The target is a sigma-70 region 4 domain-containing protein from an unclassified Sphingomonas.

Target sequence: MCNKISDTEALERIAAALESMPDWPRAVFVRHRFDDADYSTIAAELRISVKLVERHFATAMLHLHRAVFEDDQP

Starting nanobody, numbered sequentially along the chain: QVQLVESGGGLVQPGGSLRLSCAASGFTGLILKMGWYRQAPGKQRELVARFILGRSPNYADSVKGRFTISGDNAKNTVYLQMNSLKPEDTAVYYCNADGISYGGGLTISDYWGQGTQVTVSS

This is the structural model for those sequences.
Amino acid sequence: MCNKISDTEALERIAAALESMPDWPRAVFVRHRFDDADYSTIAAELRISVKLVERHFATAMLHLHRAVFEDDQP
Amino acid sequence: QVQLVESGGGLVQPGGSLRLSCAASGFTGLILKMGWYRQAPGKQRELVARFILGRSPNYADSVKGRFTISGDNAKNTVYLQMNSLKPEDTAVYYCNADGISYGGGLTISDYWGQGTQVTVSS
Repeated sequence: MCNKISDTEALERIAAALESMPDWPRAVFVRHRFDDADYSTIAAELRISVKLVERHFATAMLHLHRAVFEDDQP
Repeated sequence: QVQLVESGGGLVQPGGSLRLSCAASGFTGLILKMGWYRQAPGKQRELVARFILGRSPNYADSVKGRFTISGDNAKNTVYLQMNSLKPEDTAVYYCNADGISYGGGLTISDYWGQGTQVTVSS
């Protein structure tokens, strides 16, 4: 049995994960990818280090990865 | 290889209309956003319209009400209907797509087309 979901379902899961993930990872992801802000700009806006911005982005990517590739129960 | 293929540019009179198309091919993953930027001579490139997965389209203030982005990110194609064109809309219009690739894990990649000229002149 093939476990691969359709591209349409993957996109819907990504949208849902953006809505449900913690606020800081979501804010960093949206600022960086949707608004084209670089990490130094985001760091200045949020008054945190660039390294912490990078960690929030990595957390956001982990949530997205889980939404698309993992079929675990909540 | 990923290719963005643009079409629909040309010469049109003020008040006229054009429809731009952009299709992504060769991509193995998901397109998160896809849309249009433009660059007039001597100016910085600017966002025109963008379709973002799971959200309403975004438009630059200067084109709201005149331009409409449409299409389907699942089909990796977007269109830009440009109505009520003005001389200030004259620019090279670039298709842009941003997506997630699945190979070996999630990575985010950014792609650009070669541009299509739109000229609005009497």

All structures and outcomes here come from computational predictions of the interface, not from measurements.

## Candidate 1: position 102

Tyr102→Arg, in the binder's CDR3, was predicted to be deleterious. It traded an aromatic ring for a positive charge, but neither the starting nanobody nor this candidate could be placed reliably on the target, so contacts offered no explanation.

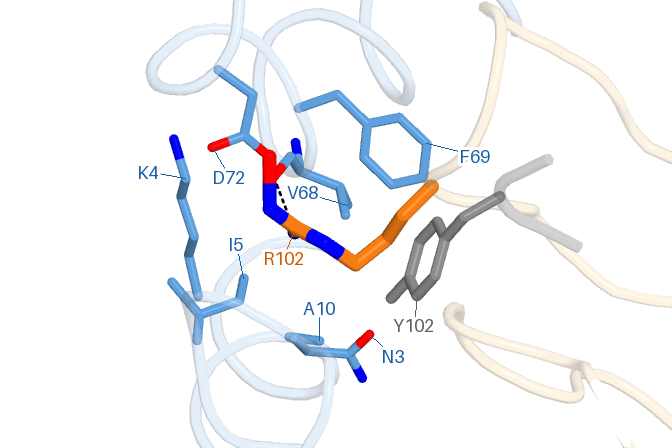
Tyr102→Arg with target Lys4, Val68, Phe69 and Asp72, showing the old side chain in gray, the new one in orange and target residues in blue. Each close-up shows one of several predicted models, with close polar atoms joined by dashes; the description keeps to bonds found in a majority of the models.

## Candidate 2: position 33

Lys33→Gly, in the binder's CDR1, had a deleterious predicted effect. Glycine removed a long, charged side chain and allowed more backbone freedom. The binding mode stayed uncertain, and the starting sequence remained the working design.

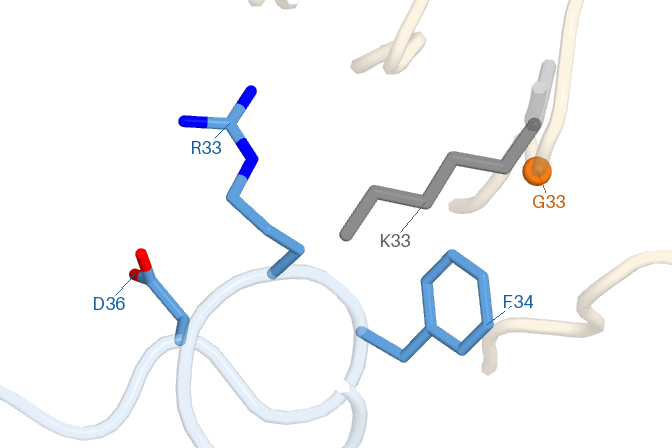
Binder Lys33→Gly with target Arg33, Phe34 and Asp36.

## Candidate 3: position 106

Leu106→Met, in CDR3, was predicted to be strongly beneficial. A defined binding mode emerged, with the methionine resting against target Met61, Leu64, His65 and Phe69. This helical patch is largely hydrophobic, and a longer, unbranched side chain may have fitted it more easily than leucine. The candidate became the working design.

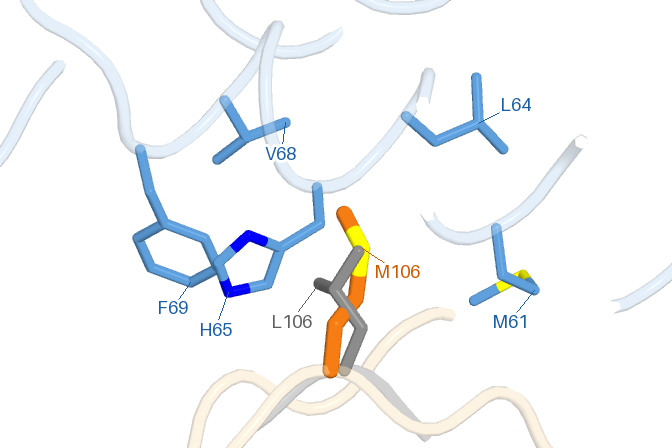
Leu106→Met with target Met61, Leu64, His65, Val68 and Phe69.

## Candidate 4: positions 53 and 55

Together, the CDR2 edits Leu53→Pro and Arg55→Lys were predicted to be strongly deleterious. Leu53 had lain against target Ala15 and Phe34, while Arg55 had only grazed Ala15 and Glu19. The candidate lost its reliable placement. Proline's shorter reach and constrained backbone could have been responsible, but the lysine's share was unknown.

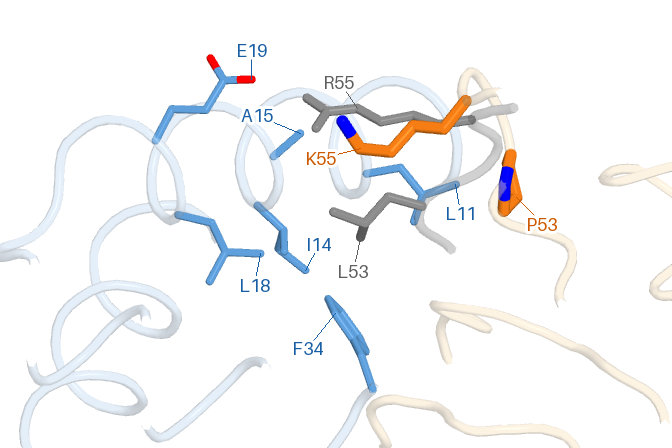
Leu53→Pro and Arg55→Lys, laid onto the earlier pose, with target Ala15, Glu19 and Phe34.

## Candidate 5: positions 32, 106 and 108

Leu32→Tyr in CDR1, with Met106→Trp and Ile108→Pro in CDR3, was predicted to be beneficial. Leu32 had only brushed target Leu11, Ile14, Phe29 and Phe34. Tyrosine sat against Arg33 and Phe34 and hydrogen-bonded to Arg33.

Trp106 kept methionine's target partners, added Val68 and formed a hydrogen bond to the backbone of Met61, as its indole NH allows. Pro108 retained isoleucine's contacts with target Arg33 and Met61 but exchanged Phe29 for Phe57. Binder Ile100 also gained contact with Met61. The larger aromatics plausibly covered the surface better, though no single edit could be credited. All three entered the working design.

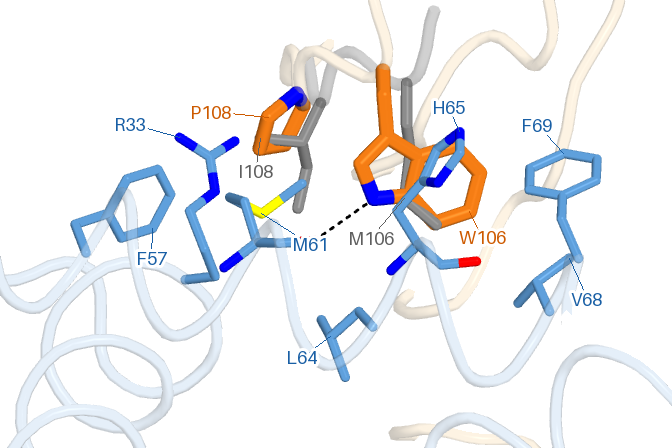
Met106→Trp and Ile108→Pro with target Arg33, Phe57, Met61, His65, Val68 and Phe69.

## Candidate 6: position 106

The prediction for Trp106→Leu was strongly deleterious. Tryptophan had spanned target Met61, Leu64, His65, Val68 and Phe69, and with leucine no dependable binding mode remained. Leucine is hydrophobic too, so the result suggested a need for reach, with tryptophan's hydrogen bond to the Met61 backbone a possible further advantage.

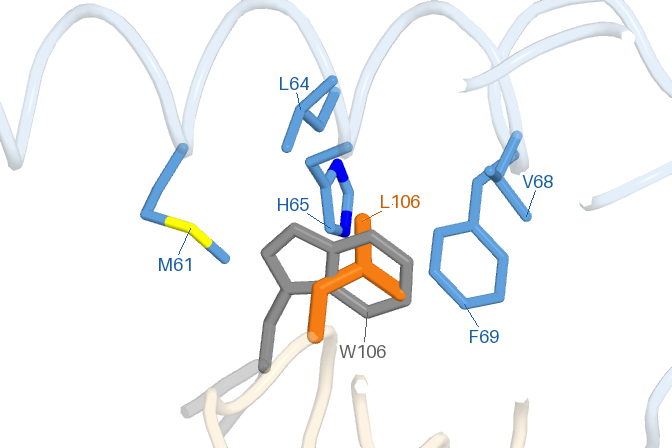
Trp106→Leu with target Met61, Leu64, His65, Val68 and Phe69.

## Candidate 7: positions 100, 102 and 109

The CDR3 combination Ile100→Lys, Tyr102→Ile and Ser109→Val was predicted to be strongly deleterious. Ile100 had contacted target Met61, Tyr102 had rested against Lys4 and Phe69, and Ser109 had skimmed Arg33. The candidate could not be positioned with confidence. A charge beside a hydrophobic patch and the loss of an aromatic ring were both plausible causes.

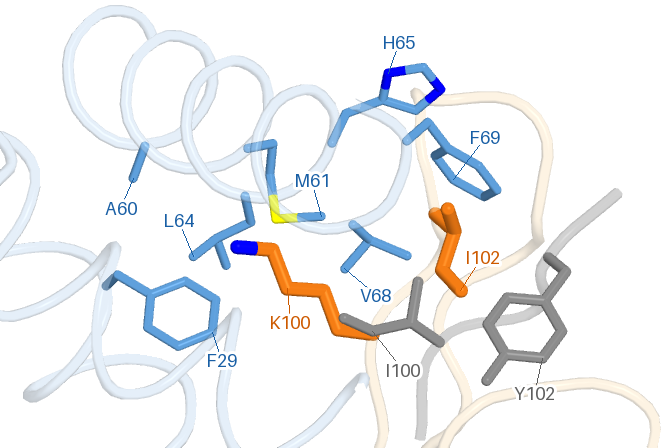
Ile100→Lys and Tyr102→Ile, laid onto the earlier pose, with target Met61, Leu64 and Phe69.

## Candidate 8: positions 32 and 108

Pairing Tyr32→Arg with Pro108→Ala gave a strongly deleterious prediction. Both original residues had contacted target Arg33, with the tyrosine also meeting Phe34 and the proline Phe57 and Met61. The modelled placement became unreliable. The new arginine may have been repelled by target Arg33, while alanine offered less surface and less rigidity than proline.

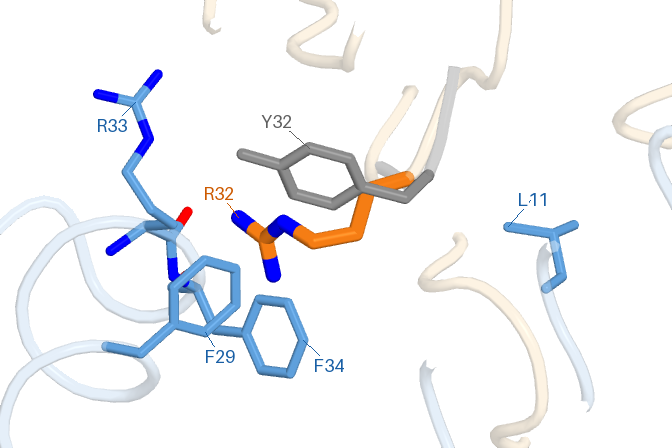
Tyr32→Arg, laid onto the earlier pose, with target Leu11, Phe29, Arg33 and Phe34.

## Candidate 9: position 100

On its own, Ile100→Tyr was predicted to be strongly deleterious. Isoleucine had sat against target Met61, and the tyrosine version had no well-defined binding mode. The ring may have been too bulky here, or less suited to supporting the shape of CDR3.

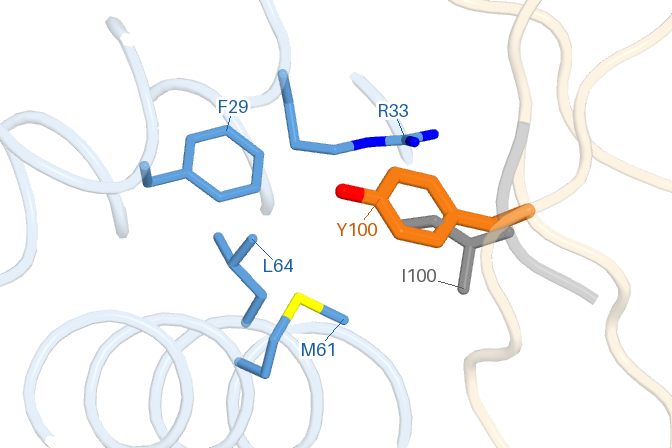
Ile100→Tyr with target Phe29, Arg33, Met61 and Leu64.

## Candidate 10: position 108

Pro108→Gln was predicted to be strongly deleterious. Where proline had nestled against target Arg33, Phe57 and Met61, glutamine made only glancing contact with Met61, and the binder shifted. Binder Ile100 picked up target Leu64, His65 and Phe69, but Trp106 lost both its packing and its hydrogen bond with Met61, and Leu53 left target Ala15. A compact, rigid residue at 108 probably helped hold the loop in register.

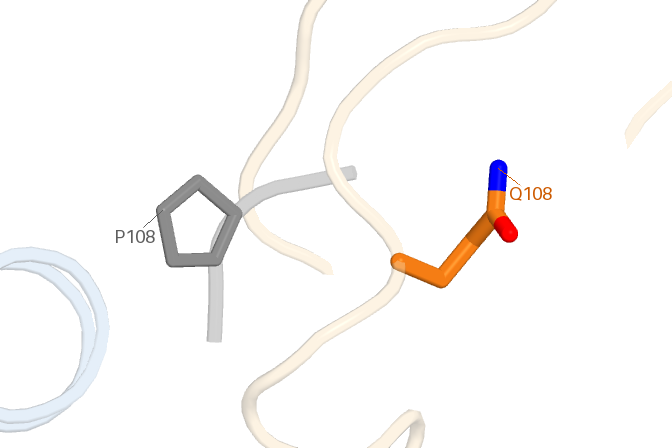
Pro108→Gln, with the old binder laid onto the new pose and no target residue close enough to be drawn.

## Candidate 11: position 98

For Asp98→Gln, in CDR3, the predicted effect was strongly deleterious. Aspartate had formed a salt bridge with target Arg33, and without it the binder could not be placed reliably. Glutamine can hydrogen-bond but is uncharged and longer, which pointed to the charge pair as an anchor.

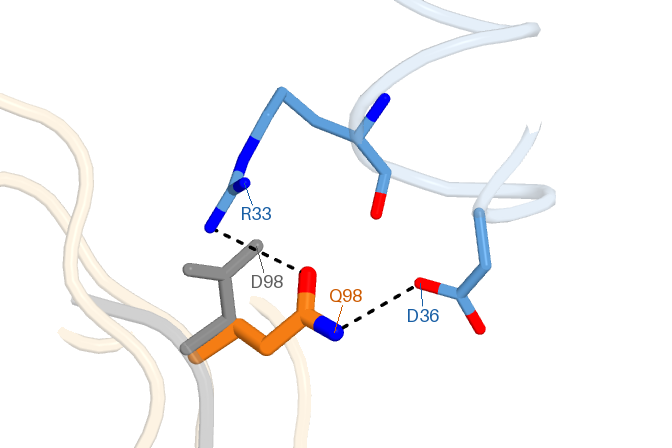
Asp98→Gln with target Arg33 and Asp36.

## Candidate 12: position 50

Arg50→Gln, in CDR2, was predicted to be strongly deleterious. Arginine had made a salt bridge with target Asp36 and a hydrogen bond to the backbone of Phe34. With glutamine, the binding mode was unresolved. The shorter, neutral side chain presumably could not supply the reach and positive charge that suited this acidic loop.

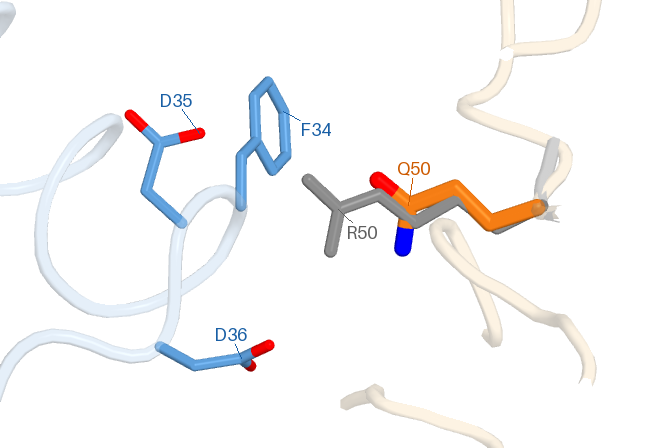
Arg50→Gln, laid onto the earlier pose, with target Phe34, Asp35 and Asp36.

## Candidate 13: positions 30 and 100

Leu30→Arg in CDR1, combined with Ile100→Gly, came out as strongly deleterious in the prediction. Leu30 had lain along target Asp7, Ala10 and Leu11, and Ile100 against Met61. No trustworthy placement survived. Arginine may have suited the nonpolar Ala10 and Leu11 poorly despite the nearby aspartate, or glycine may have loosened CDR3.

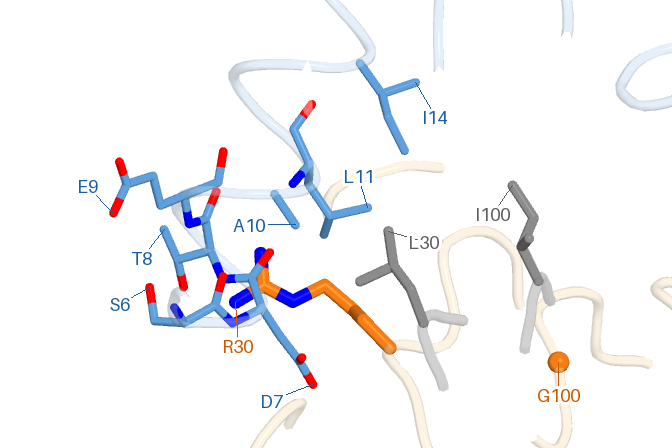
Leu30→Arg and Ile100→Gly, laid onto the earlier pose, with target Asp7, Ala10 and Leu11.

## Candidate 14: position 58

Asn58→Asp, in CDR2, was predicted to be beneficial. Neither residue touched the target consistently. Elsewhere, binder Ala74 gained contact with target Thr8, and binder Tyr37 lost a hydrogen bond to target Asp36. These changes did not clearly explain the gain, which may have been an indirect effect of the added charge. Asp58 joined the working design.

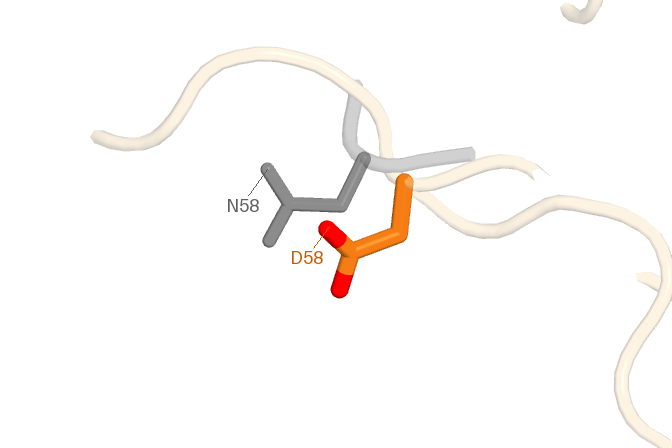
Asn58→Asp, with no target residue close enough to be drawn.

## Candidate 15: positions 32 and 109

Tyr32→Trp together with Ser109→His had a beneficial predicted effect. In the working design, tyrosine had contacted target Phe29, Arg33 and Phe34 and hydrogen-bonded to Arg33. Tryptophan gave up Arg33, kept both phenylalanines and reached Ile14. His109, like serine, only skimmed target Arg33, and binder Ile100 lost its contact with Met61.

Fuller hydrophobic packing at 32 may have outweighed the lost hydrogen bond, although a contribution from histidine could not be excluded. Both edits were carried forward.

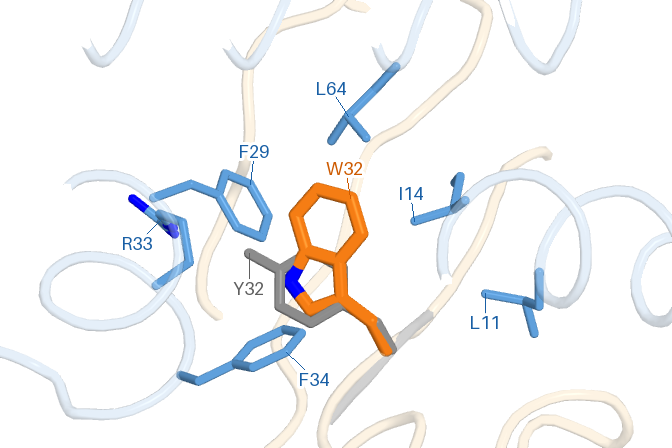
Tyr32→Trp with target Ile14, Phe29, Arg33 and Phe34.

## Candidate 16: positions 106 and 108

Trp106→Leu plus Pro108→Thr was predicted to be strongly deleterious. Leucine still met target Met61, His65 and Phe69, but lost Leu64, Val68 and the backbone hydrogen bond. Threonine kept target Arg33 and Met61 but not Phe57. Binder Trp32 gained contact with Arg33, evidently too little to compensate. The thinner CDR3 coverage agreed with the earlier single edits at both positions.

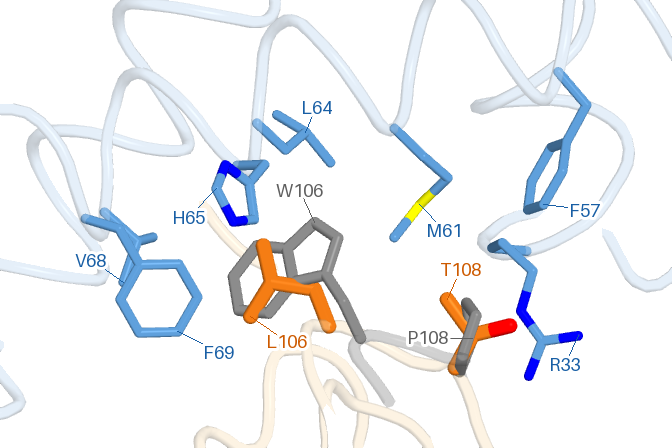
Trp106→Leu and Pro108→Thr with target Arg33, Phe57, Met61, Leu64, Val68 and Phe69.

## Candidate 17: position 32

Trp32→Met was predicted to be deleterious. Methionine held on to target Phe29 but lost Ile14 and Phe34. Binder Arg55 also lost contact with Phe34, while Ile100 regained Met61. A slender hydrophobic chain apparently could not bridge this site as the broad indole had, and tryptophan was retained.

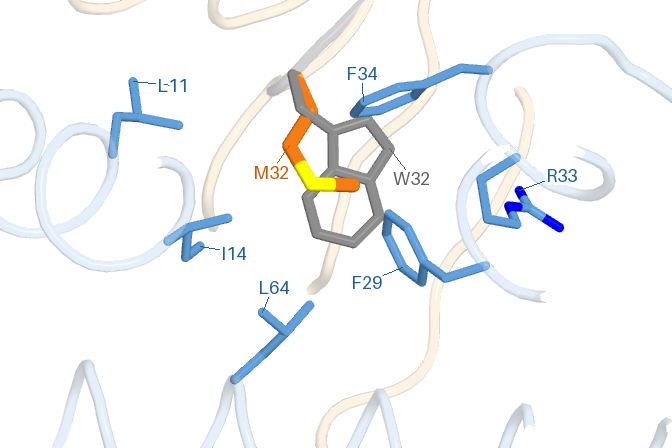
Trp32→Met with target Ile14, Phe29 and Phe34.

## The resulting design

Candidate 15 was the best overall, with a confidently modelled interface and a large predicted improvement over the start. It carried Leu32→Trp, Asn58→Asp, Leu106→Trp, Ile108→Pro and Ser109→His.

Final sequence: QVQLVESGGGLVQPGGSLRLSCAASGFTGLIWKMGWYRQAPGKQRELVARFILGRSPDYADSVKGRFTISGDNAKNTVYLQMNSLKPEDTAVYYCNADGISYGGGWTPHDYWGQGTQVTVSS

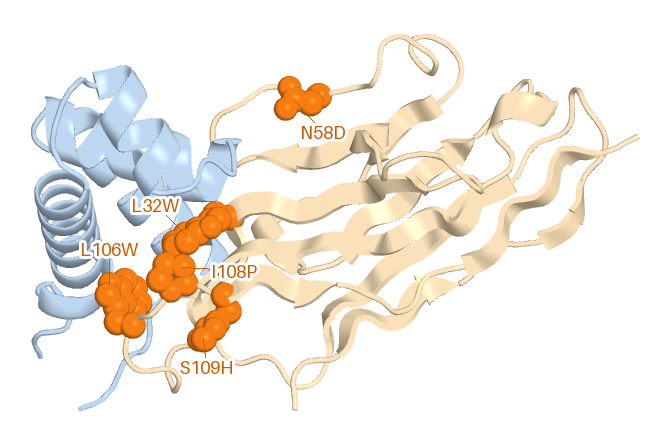
The whole final complex, with the target in pale blue, the binder in pale orange and side chains that differ from the start as orange spheres.

## What this target wants from a binder

The predictions favored large aromatics at two hydrophobic sites. Binder Trp106 covered the target helix from Met61 to Phe69 and hydrogen-bonded to its backbone, while Trp32 bridged target Ile14, Phe29 and Phe34. Compact, rigid Pro108 suited the surface formed by target Arg33, Phe57 and Met61. Binder Leu30 and Leu53 lined the target's N-terminal helix, Ile52 met Phe34 and Tyr102 met Phe69, though their individual contributions were less well established.

They also favored complementary charges around target Arg33 to Asp36. Binder Asp98 paired with target Arg33, binder Arg50 and Lys33 with Asp36, and binder Arg55 with Asp35. Binder Lys33 also hydrogen-bonded to the backbone of target Arg33 and Phe34. Asp58 was preferred over asparagine without a direct contact to explain it.

On this computed evidence, the edits to avoid were neutralizing binder Asp98 or Arg50, stripping the side chain from Lys33, shrinking either interface tryptophan and replacing Pro108 with a flexible polar residue. Bulk was not favored everywhere: every candidate that replaced Ile100 was predicted to be deleterious, including the one with tyrosine alone.